# Mutating an antibody Fv against a DUF433 domain-containing protein

The target was a DUF433 domain-containing protein: MDTSIEKQHVVKTPSTCGGKARIAGHRIRVQDIVLWNEEGRSPEEIVGEFPQLSLADVHAALAYYFDHRDEIDAEIRADAEL

The starting Fv, numbered sequentially along each chain, was: VH: QVQLQESGPGLVKPSETLSLTCTVSGFSVSDYAWHWVRQAPGKGLEWLGVIYIRGRVRYNTPFTSRLTISVDTSKNQFSLKLSSVTAADTAVYYCARNADGSLDHWGQGTLVTVSS VL: EIVLTQSPDFQSVTPKEKVTITCRASQSVNNLLHWYQQKPDQSPKLLIKHADELESGIPSRFSGSGSGTDFTLTINSLEAEDAATYYCQQIRSLPRTFGQGTKLEIK

The two are predicted to dock like this:
């Protein structure tokens, strides 16, 4: 059985950001980071713009996205509906 | 101390190209994303576009065919070119630094008048 | 594109009063909304970032609140130098967009 040694960067909290996947300790959602990266910002650029985030936070959000594309893509579409 | 200063001609003829340069001091132009924002006399702020650290640009929809934003790292400057101008392009043009997702430093602005 | 509608467009205000300006987004922007102040003949100045985070050097009489589609800028005890036009800006999606502005003038 594998033992995890990585810090938990992505969390869901029912009362925070509507329970959506977000960076632990921040009100920045996985979908926000995904959108910014798709707009052409690199992880280093995102951290340079949002210094409260670490490179590890940004990379973890992108990794979460690639493992949960349907979830995050649906969240992005839902925000567009109001 | 961070300073941004717009420079360029204050008068441009219709159909010609408006060209502005923003000179940055106190930070490397290579370390941030940079924006252009304009304001027609008596009107609100209009976002024109951004250039990201690795040189990718994104423009506001009405400007996609006319606007070019570029960086000159050797001079610590970034620039705006807007082709085929009309009187509607008369405005104060601001350059701004993107930090923390916000525009935390702005140039003083330069008025560009489009007139024959 | 995300349209931001501010209310009111204009307000005549008296010093020491509490002033409230609203910004409504056409779709959810989470907390990715900033407020700027522009005094006459000056460049815009960042006041509030991420809906409620006061920028360094900005007086504590300014505060922001809201998330999603409805946002508020509050000036708790207005000073004469606060006569300016105030703009909200969303950064959730490109193109980045500004509200139309709210002009405050001293009575």
């Amino acid at each position: 059985m594998d033992t995890s040694i990585e810090k938990q960067h992505v969390v869901k909290t029912p009362s925070t950001c509507g329970g959506k996947a977000r960076i632990a300790g921040h009100r920045i959602r996985v979908q926000d980071i995904v959108l910014w990266n798709e707009e052409g910002r690199s992880p280093e650029e995102i951290v340079g713009e949002f210094p409260q985030l670490s490179l590890a936070d940004v990379h973890a959000a992108l990794a979460y996205y690639f493992d949960h594309r349907d979830e995050i893509d649906a969240e992005i579409r839902a925000d567009a509906e109001l | 101390q961070v300073q941004l200063q717009e420079s360029g001609p204050g008068l441009v003829k219709p159909s010609e190209t408006l060209s502005l340069t923003c000179t940055v001091s106190g930070f490397s132009v290579s370390d941030y994303a940079w924006h252009w924002v304009r304001q027609a006399p008596g009107k609100g702020l209009e976002w024109l576009g951004v250039i990201y650290i690795r040189g990718r640009v994104r423009y506001n929809t009405p400007f996609t065919s006319r606007l070019t934003i570029s960086v000159d790292t050797s001079k610590n400057q970034f620039s705006l070119k807007l082709s085929s101008v009309t009187a509607a392009d008369t405005a104060v043009y601001y350059c701004a630094r993107n930090a923390d997702g916000s525009l935390d430093h702005w140039g003083q602005g330069t008025l560009v008048t489009v007139s024959s | 594109e995300i349209v931001l509608t501010q209310s009111p467009d204009f307000q005549s205000v008296t010093p020491k009063e509490k002033v409230t300006i609203t910004c409504r987004a056409s779709q959810s922007v989470n907390n990715l909304l900033h407020w700027y102040q522009q005094k006459p003949d000056q460049s815009p100045k960042l006041l509030i970032k991420h809906a409620d985070e006061l920028e360094s050097g900005i007086p504590s009489r300014f505060s922001g609140s809201g998330s999603g589609t409805d946002f508020t800028l509050t000036i708790n005890s207005l000073e004469a130098e606060d006569a300016a036009t105030y703009y909200c800006q969303q950064i959730r999606s490109l193109p980045r967009t500004f509200g139309q502005g709210t002009k405050l003038e001293i009575k």

All structures and binding outcomes described here were predicted by computation, and none was measured in an assay.

## Trial 1: VH R54->F + VH R58->Q

VH R54 grazed target S42 and E45, and VH R58 hydrogen-bonded to the target E39 backbone. The variant greatly underperformed the starting design in silico. No reliable pose emerged, so contacts could not explain the loss.

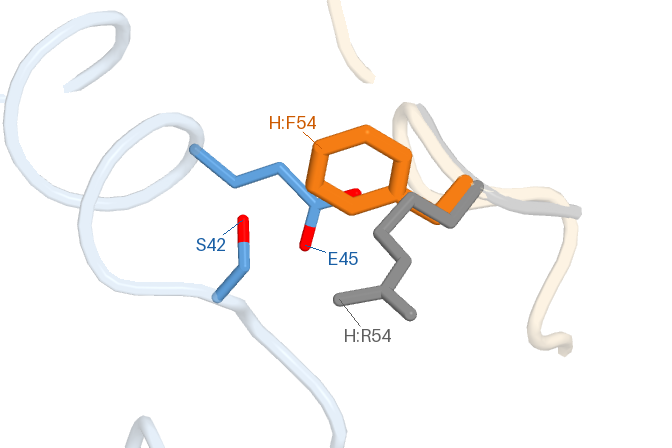
VH R54->F overlaid on the earlier pose, with the old side chain gray, the new one orange, and target S42 and E45 blue. Throughout, dashed lines are the polar contacts of just the one model drawn; the discussion ignores those that don't recur across predictions.

## Trial 2: VL E53->D + VL L94->K

VL E53 brushed target R27, while VL L94 lay against target E39 and hydrogen-bonded to it through its own backbone. In silico, this pair underperformed the start by a wide margin. The complex could not be placed confidently, though lysine may have been unwelcome near target R41.

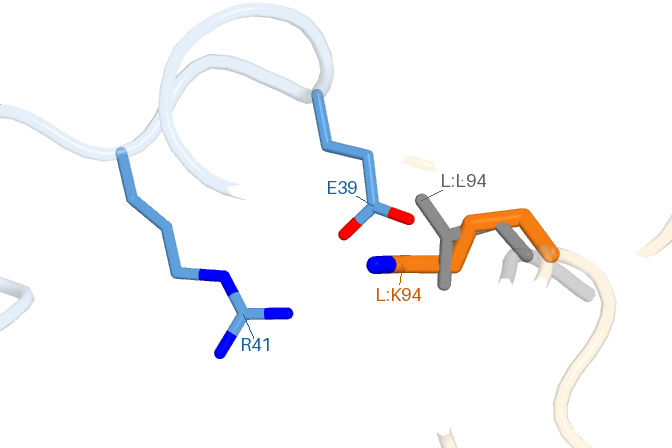
VL L94->K overlaid on the earlier pose, beside target E39 and R41.

## Trial 3: VH A99->D

VH A99, in CDR-H3, made only glancing contact with target E49. The mutant outperformed the start in silico and became the current lead. Aspartate merely skimmed target E49 and P51, leaving the gain unexplained by contacts.

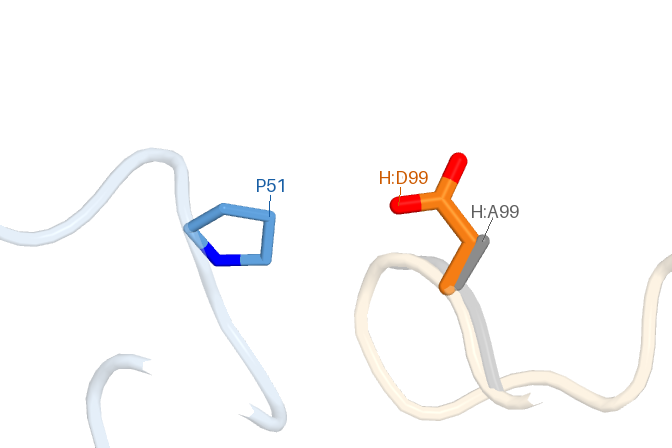
VH A99->D near target P51, with the old binder overlaid on the new pose.

## Trial 4: VH I53->G + VL N31->H

VH I53 in CDR-H2 rested on target G48, and VL N31 in CDR-L1 on target R27. Together the mutations outperformed the current lead in silico, and both were carried forward. Histidine added a hydrogen bond to target R27, glycine made no lasting contact, and VH R58 gained a salt bridge to target E45. Either the new hydrogen bond or an adjusted CDR-H2 could have helped.

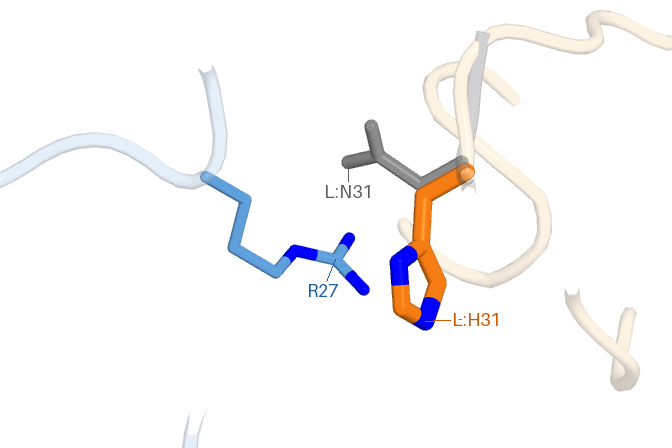
VL N31->H beside target R27.

## Trial 5: VH D31->S + VL H31->N

VH D31 in CDR-H1 had no persistent target contact, whereas VL H31 hydrogen-bonded to target R27. The variant roughly matched the current lead in silico and was not kept. Serine stayed clear of the target, and asparagine retained packing without the hydrogen bond. That bond probably mattered little, unless serine offset its loss.

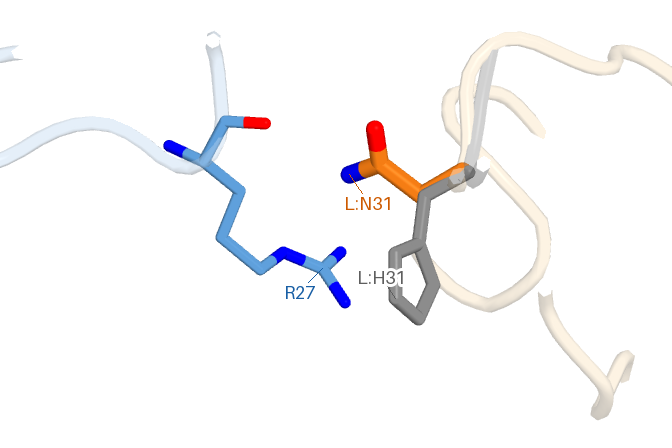
VL H31->N beside target R27.

## Trial 6: VH N98->R + VL R92->I

VH N98 lay against target E49. VL R92, in CDR-L3, formed salt bridges with target D32 and D79 and contacted L35 and W36. The pair heavily underperformed the current lead in silico and yielded no dependable pose. Isoleucine's inability to form those bridges was one plausible cause.

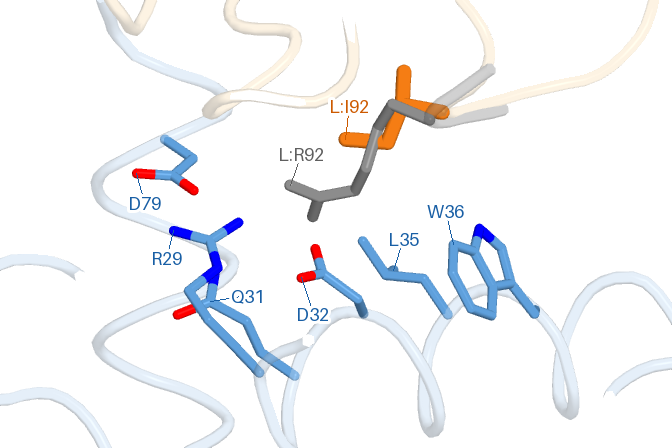
VL R92->I among target R29, D32, L35, W36 and D79.

## Trial 7: VL D52->Y + VL L94->F

VL D52 in CDR-L2 formed a salt bridge with target R27, and VL L94 now leaned on target R41. The current lead far outperformed this variant in silico. Both aromatics kept those partners, but a hydrogen bond and packing replaced the bridge. VL R92 also left target L35, and VL R96 approached the similarly charged target R41, so poorer electrostatics and packing may both have contributed.

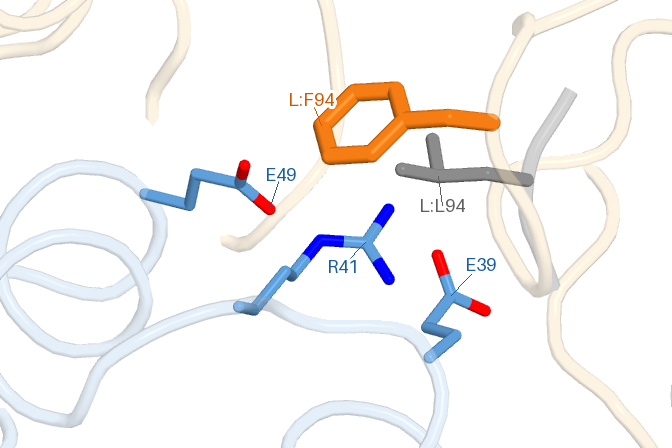
VL L94->F near target E39, R41 and E49.

## Trial 8: VL N30->S + VL H31->D

VL N30 packed against target R29, and VL H31 hydrogen-bonded to target R27. These mutations underperformed the current lead in silico. Aspartate bridged to target R27 and VL S28 gained contact with target L82, but serine 30 scarcely reached the target and VL R92 lost target L35. The lost packing may have outweighed the gains.

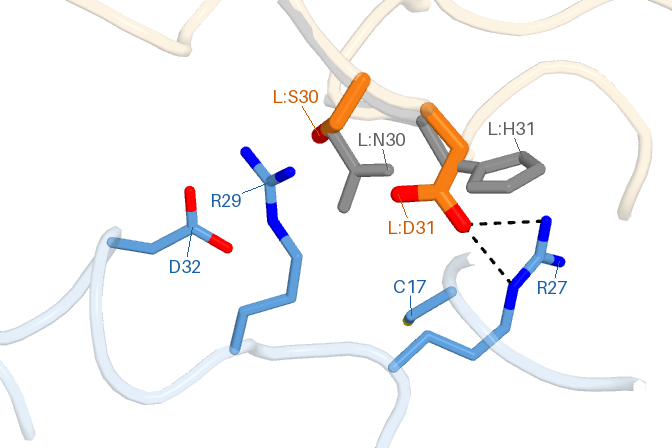
VL N30->S + VL H31->D near target C17, R27, R29 and D32.

## Trial 9: VH D99->T + VL L32->K

VH D99 grazed target E49 and P51, while VL L32 sat against target D32 and W36. In silico, the variant severely underperformed the current lead. No trustworthy pose was found; burying lysine beside the tryptophan may have been costly.

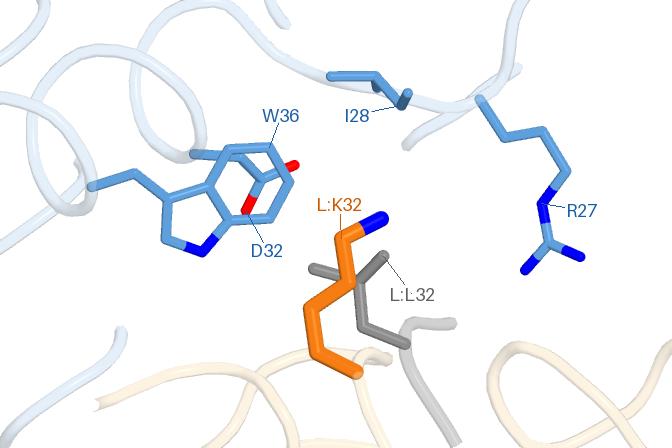
VL L32->K near target R27, I28, D32 and W36.

## Trial 10: VH N98->H + VL H31->E

VH N98 packed against target E49, and VL H31 against target R27, with a hydrogen bond. This combination underperformed the current lead in silico by a large margin. Yet histidine hydrogen-bonded to the target E49 backbone and glutamate formed a salt bridge with target R27, so the contacts did not explain the result.

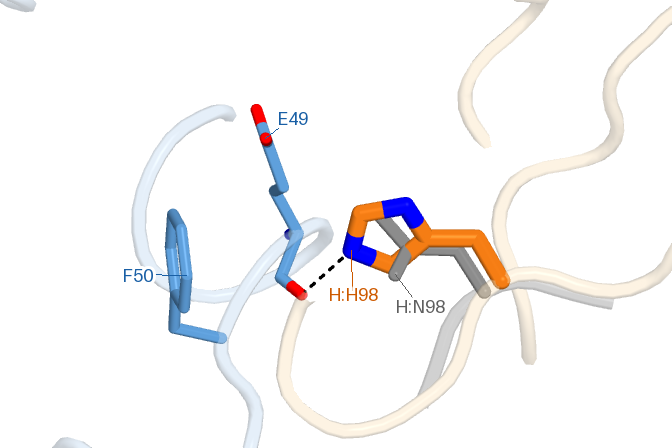
VH N98->H beside target E49 and F50.

## Trial 11: VL L32->V + VL I91->Y

VL L32 contacted target D32 and W36, and VL I91 rested on target F50. The pair greatly underperformed the current lead in silico. Valine made no stable contact, tyrosine only brushed target R41, and VL L94 lost its packing there. Disruption of the hydrophobic patch was the likely reason.

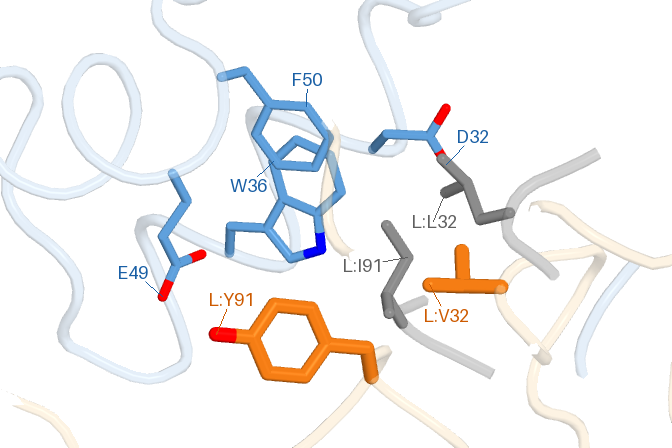
VL L32->V + VL I91->Y near target D32, W36, E49 and F50.

## Trial 12: VH R56->K

VH R56 in CDR-H2 lay against target E45 in a salt bridge. Lysine was about level with the current lead in silico and was not adopted. It kept the bridge and hydrogen-bonded to the target G40 backbone, while VH N98 gained a hydrogen bond to target E49 and VH R58 lost its bridge. Either cation apparently served here.

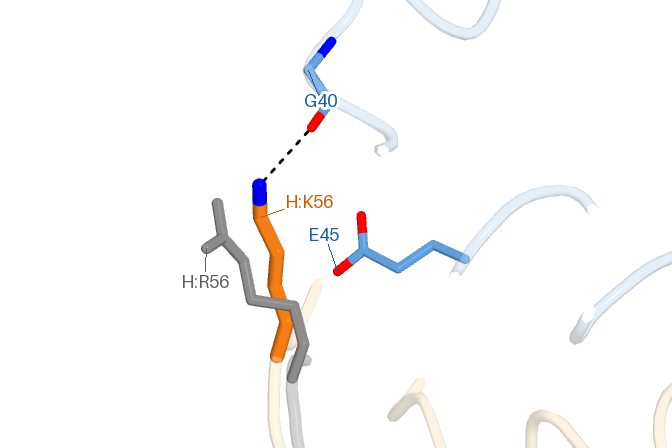
VH R56->K beside target G40 and E45.

## Trial 13: VL R92->N

VL R92 bridged target D32 and D79 and packed against L35, despite the nearby positive charge of target R29. Changed alone to asparagine, it underperformed the current lead in silico. The shorter residue only grazed target R29, D32 and W36, and VL R96 neared target R41. Arginine's bridges and reach seemed worth the local repulsion.

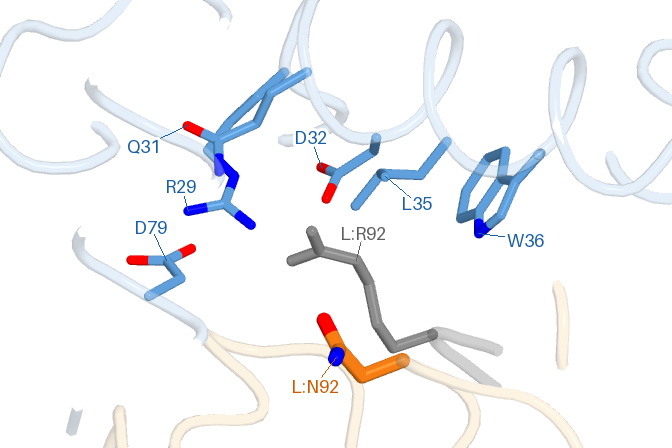
VL R92->N among target R29, D32, L35, W36 and D79.

## Trial 14: VL E53->T + VL R96->I

In the current lead, VL E53 formed a salt bridge with target R27, and VL R96 another with target E49. The double mutant underperformed it sharply in silico. Threonine hardly reached target R27 and isoleucine held no contact, suggesting that at least one bridge mattered.

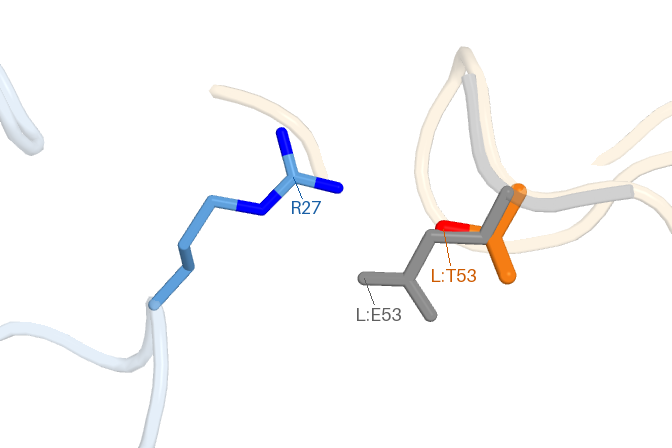
VL E53->T beside target R27.

## Trial 15: VH G101->D

VH G101 in CDR-H3 shared a backbone-to-backbone hydrogen bond with target E49. The current lead outperformed the mutant in silico. Aspartate preserved that bond, packed against target F50 and hydrogen-bonded to target Q52. Placing another acid near target E49 may have cost more than these contacts returned.

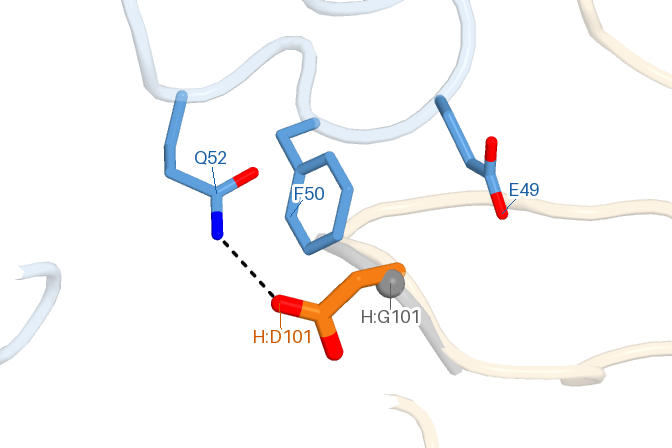
VH G101->D near target E49, F50 and Q52.

## Trial 16: VL H31->E + VL I91->V

VL H31 hydrogen-bonded to target R27, and VL I91 lay against target F50. In silico, the pair underperformed the current lead. Glutamate again bridged to target R27, but valine only skimmed target W36 and F50. Looser aromatic packing, the new acid or both could have been responsible.

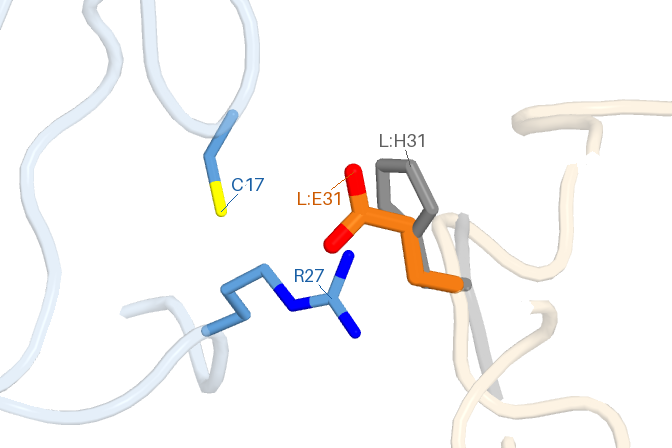
VL H31->E near target C17 and R27.

## Trial 17: VH D31->S + VH R58->L

VH D31 had no lasting contact, while VH R58 hydrogen-bonded to the target G40 backbone and bridged to target E45. The variant greatly outperformed the current lead in silico and replaced it. Serine remained out of contact and leucine only brushed target R41. However, VH Y52 gained a hydrogen bond to target R41 and VH R54 a salt bridge to target E44, although VL R96 neared target R41. Removing a cation from CDR-H2 may have let the loop settle better, but neither mutation was tested alone.

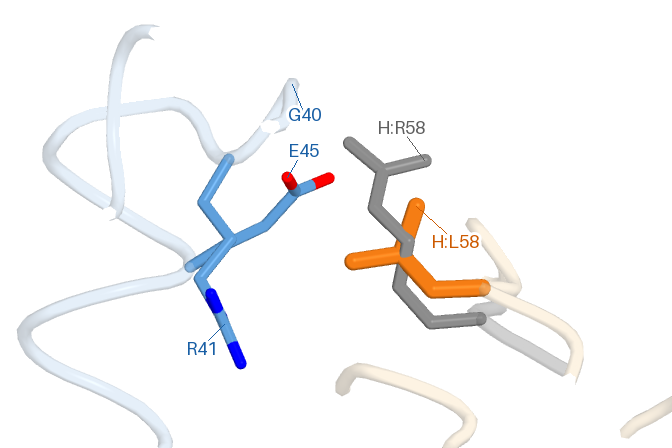
VH R58->L near target G40, R41 and E45.

## Trial 18: VH L58->Y + VL H50->D

VH L58 lightly touched target R41, and the backbone of VL H50 hydrogen-bonded to target R27. Against the current lead, this pair underperformed heavily in silico. Aspartate kept the backbone bond, and tyrosine packed against target G40 and R41, hydrogen-bonding to their backbones. VH Y52 exchanged its hydrogen bond to target R41 for packing, possibly through crowding, though the aspartate could also have been at fault.

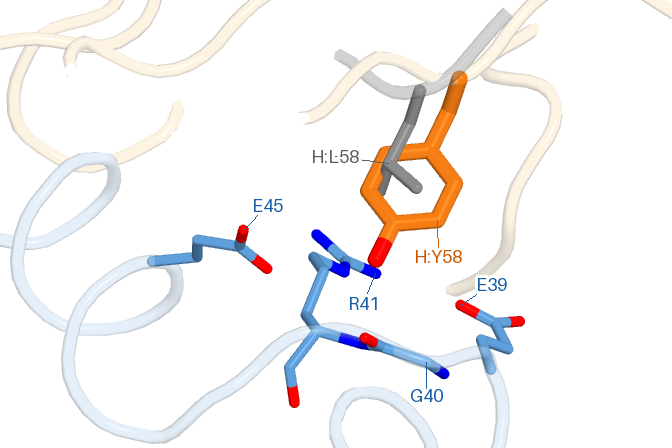
VH L58->Y near target E39, G40, R41 and E45.

## The final design and the target's preferences

The best design came from trial 17 and far outperformed the start in silico. It carried VH D31->S + VH I53->G + VH R58->L + VH A99->D + VL N31->H.

Its sequence was: VH: QVQLQESGPGLVKPSETLSLTCTVSGFSVSSYAWHWVRQAPGKGLEWLGVIYGRGRVLYNTPFTSRLTISVDTSKNQFSLKLSSVTAADTAVYYCARNDDGSLDHWGQGTLVTVSS VL: EIVLTQSPDFQSVTPKEKVTITCRASQSVNHLLHWYQQKPDQSPKLLIKHADELESGIPSRFSGSGSGTDFTLTINSLEAEDAATYYCQQIRSLPRTFGQGTKLEIK

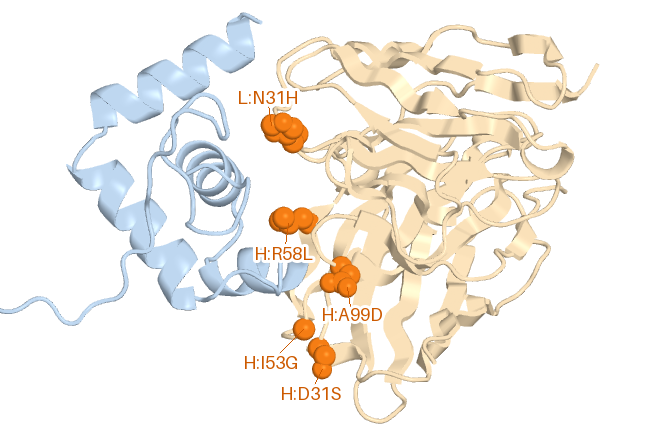
The final complex, with the target pale blue, the binder pale orange and the mutated side chains as orange spheres.

The predictions favored arginine at VL 92, reaching target D32 and D79, and either arginine or lysine at VH 56, facing target E45. In CDR-H3, where the backbone gripped target E49, they preferred aspartate to alanine at VH 99, but glycine to aspartate at VH 101.

Paired mutations gave less certain support to aliphatic VL L32, I91 and L94 against target W36, F50 and E39/R41, respectively. They likewise favored acidic VL D52 and E53 at target R27, VL R96 and VH N98 at target E49, and leucine at VH 58 alongside serine at VH 31.

The predictions disfavored variants that shortened, enlarged or charged those VL aliphatic residues, removed VL salt bridges, or added acids at VL 31 or VL 50. Extra hydrogen bonds or salt bridges alone were a poor guide to predicted binding.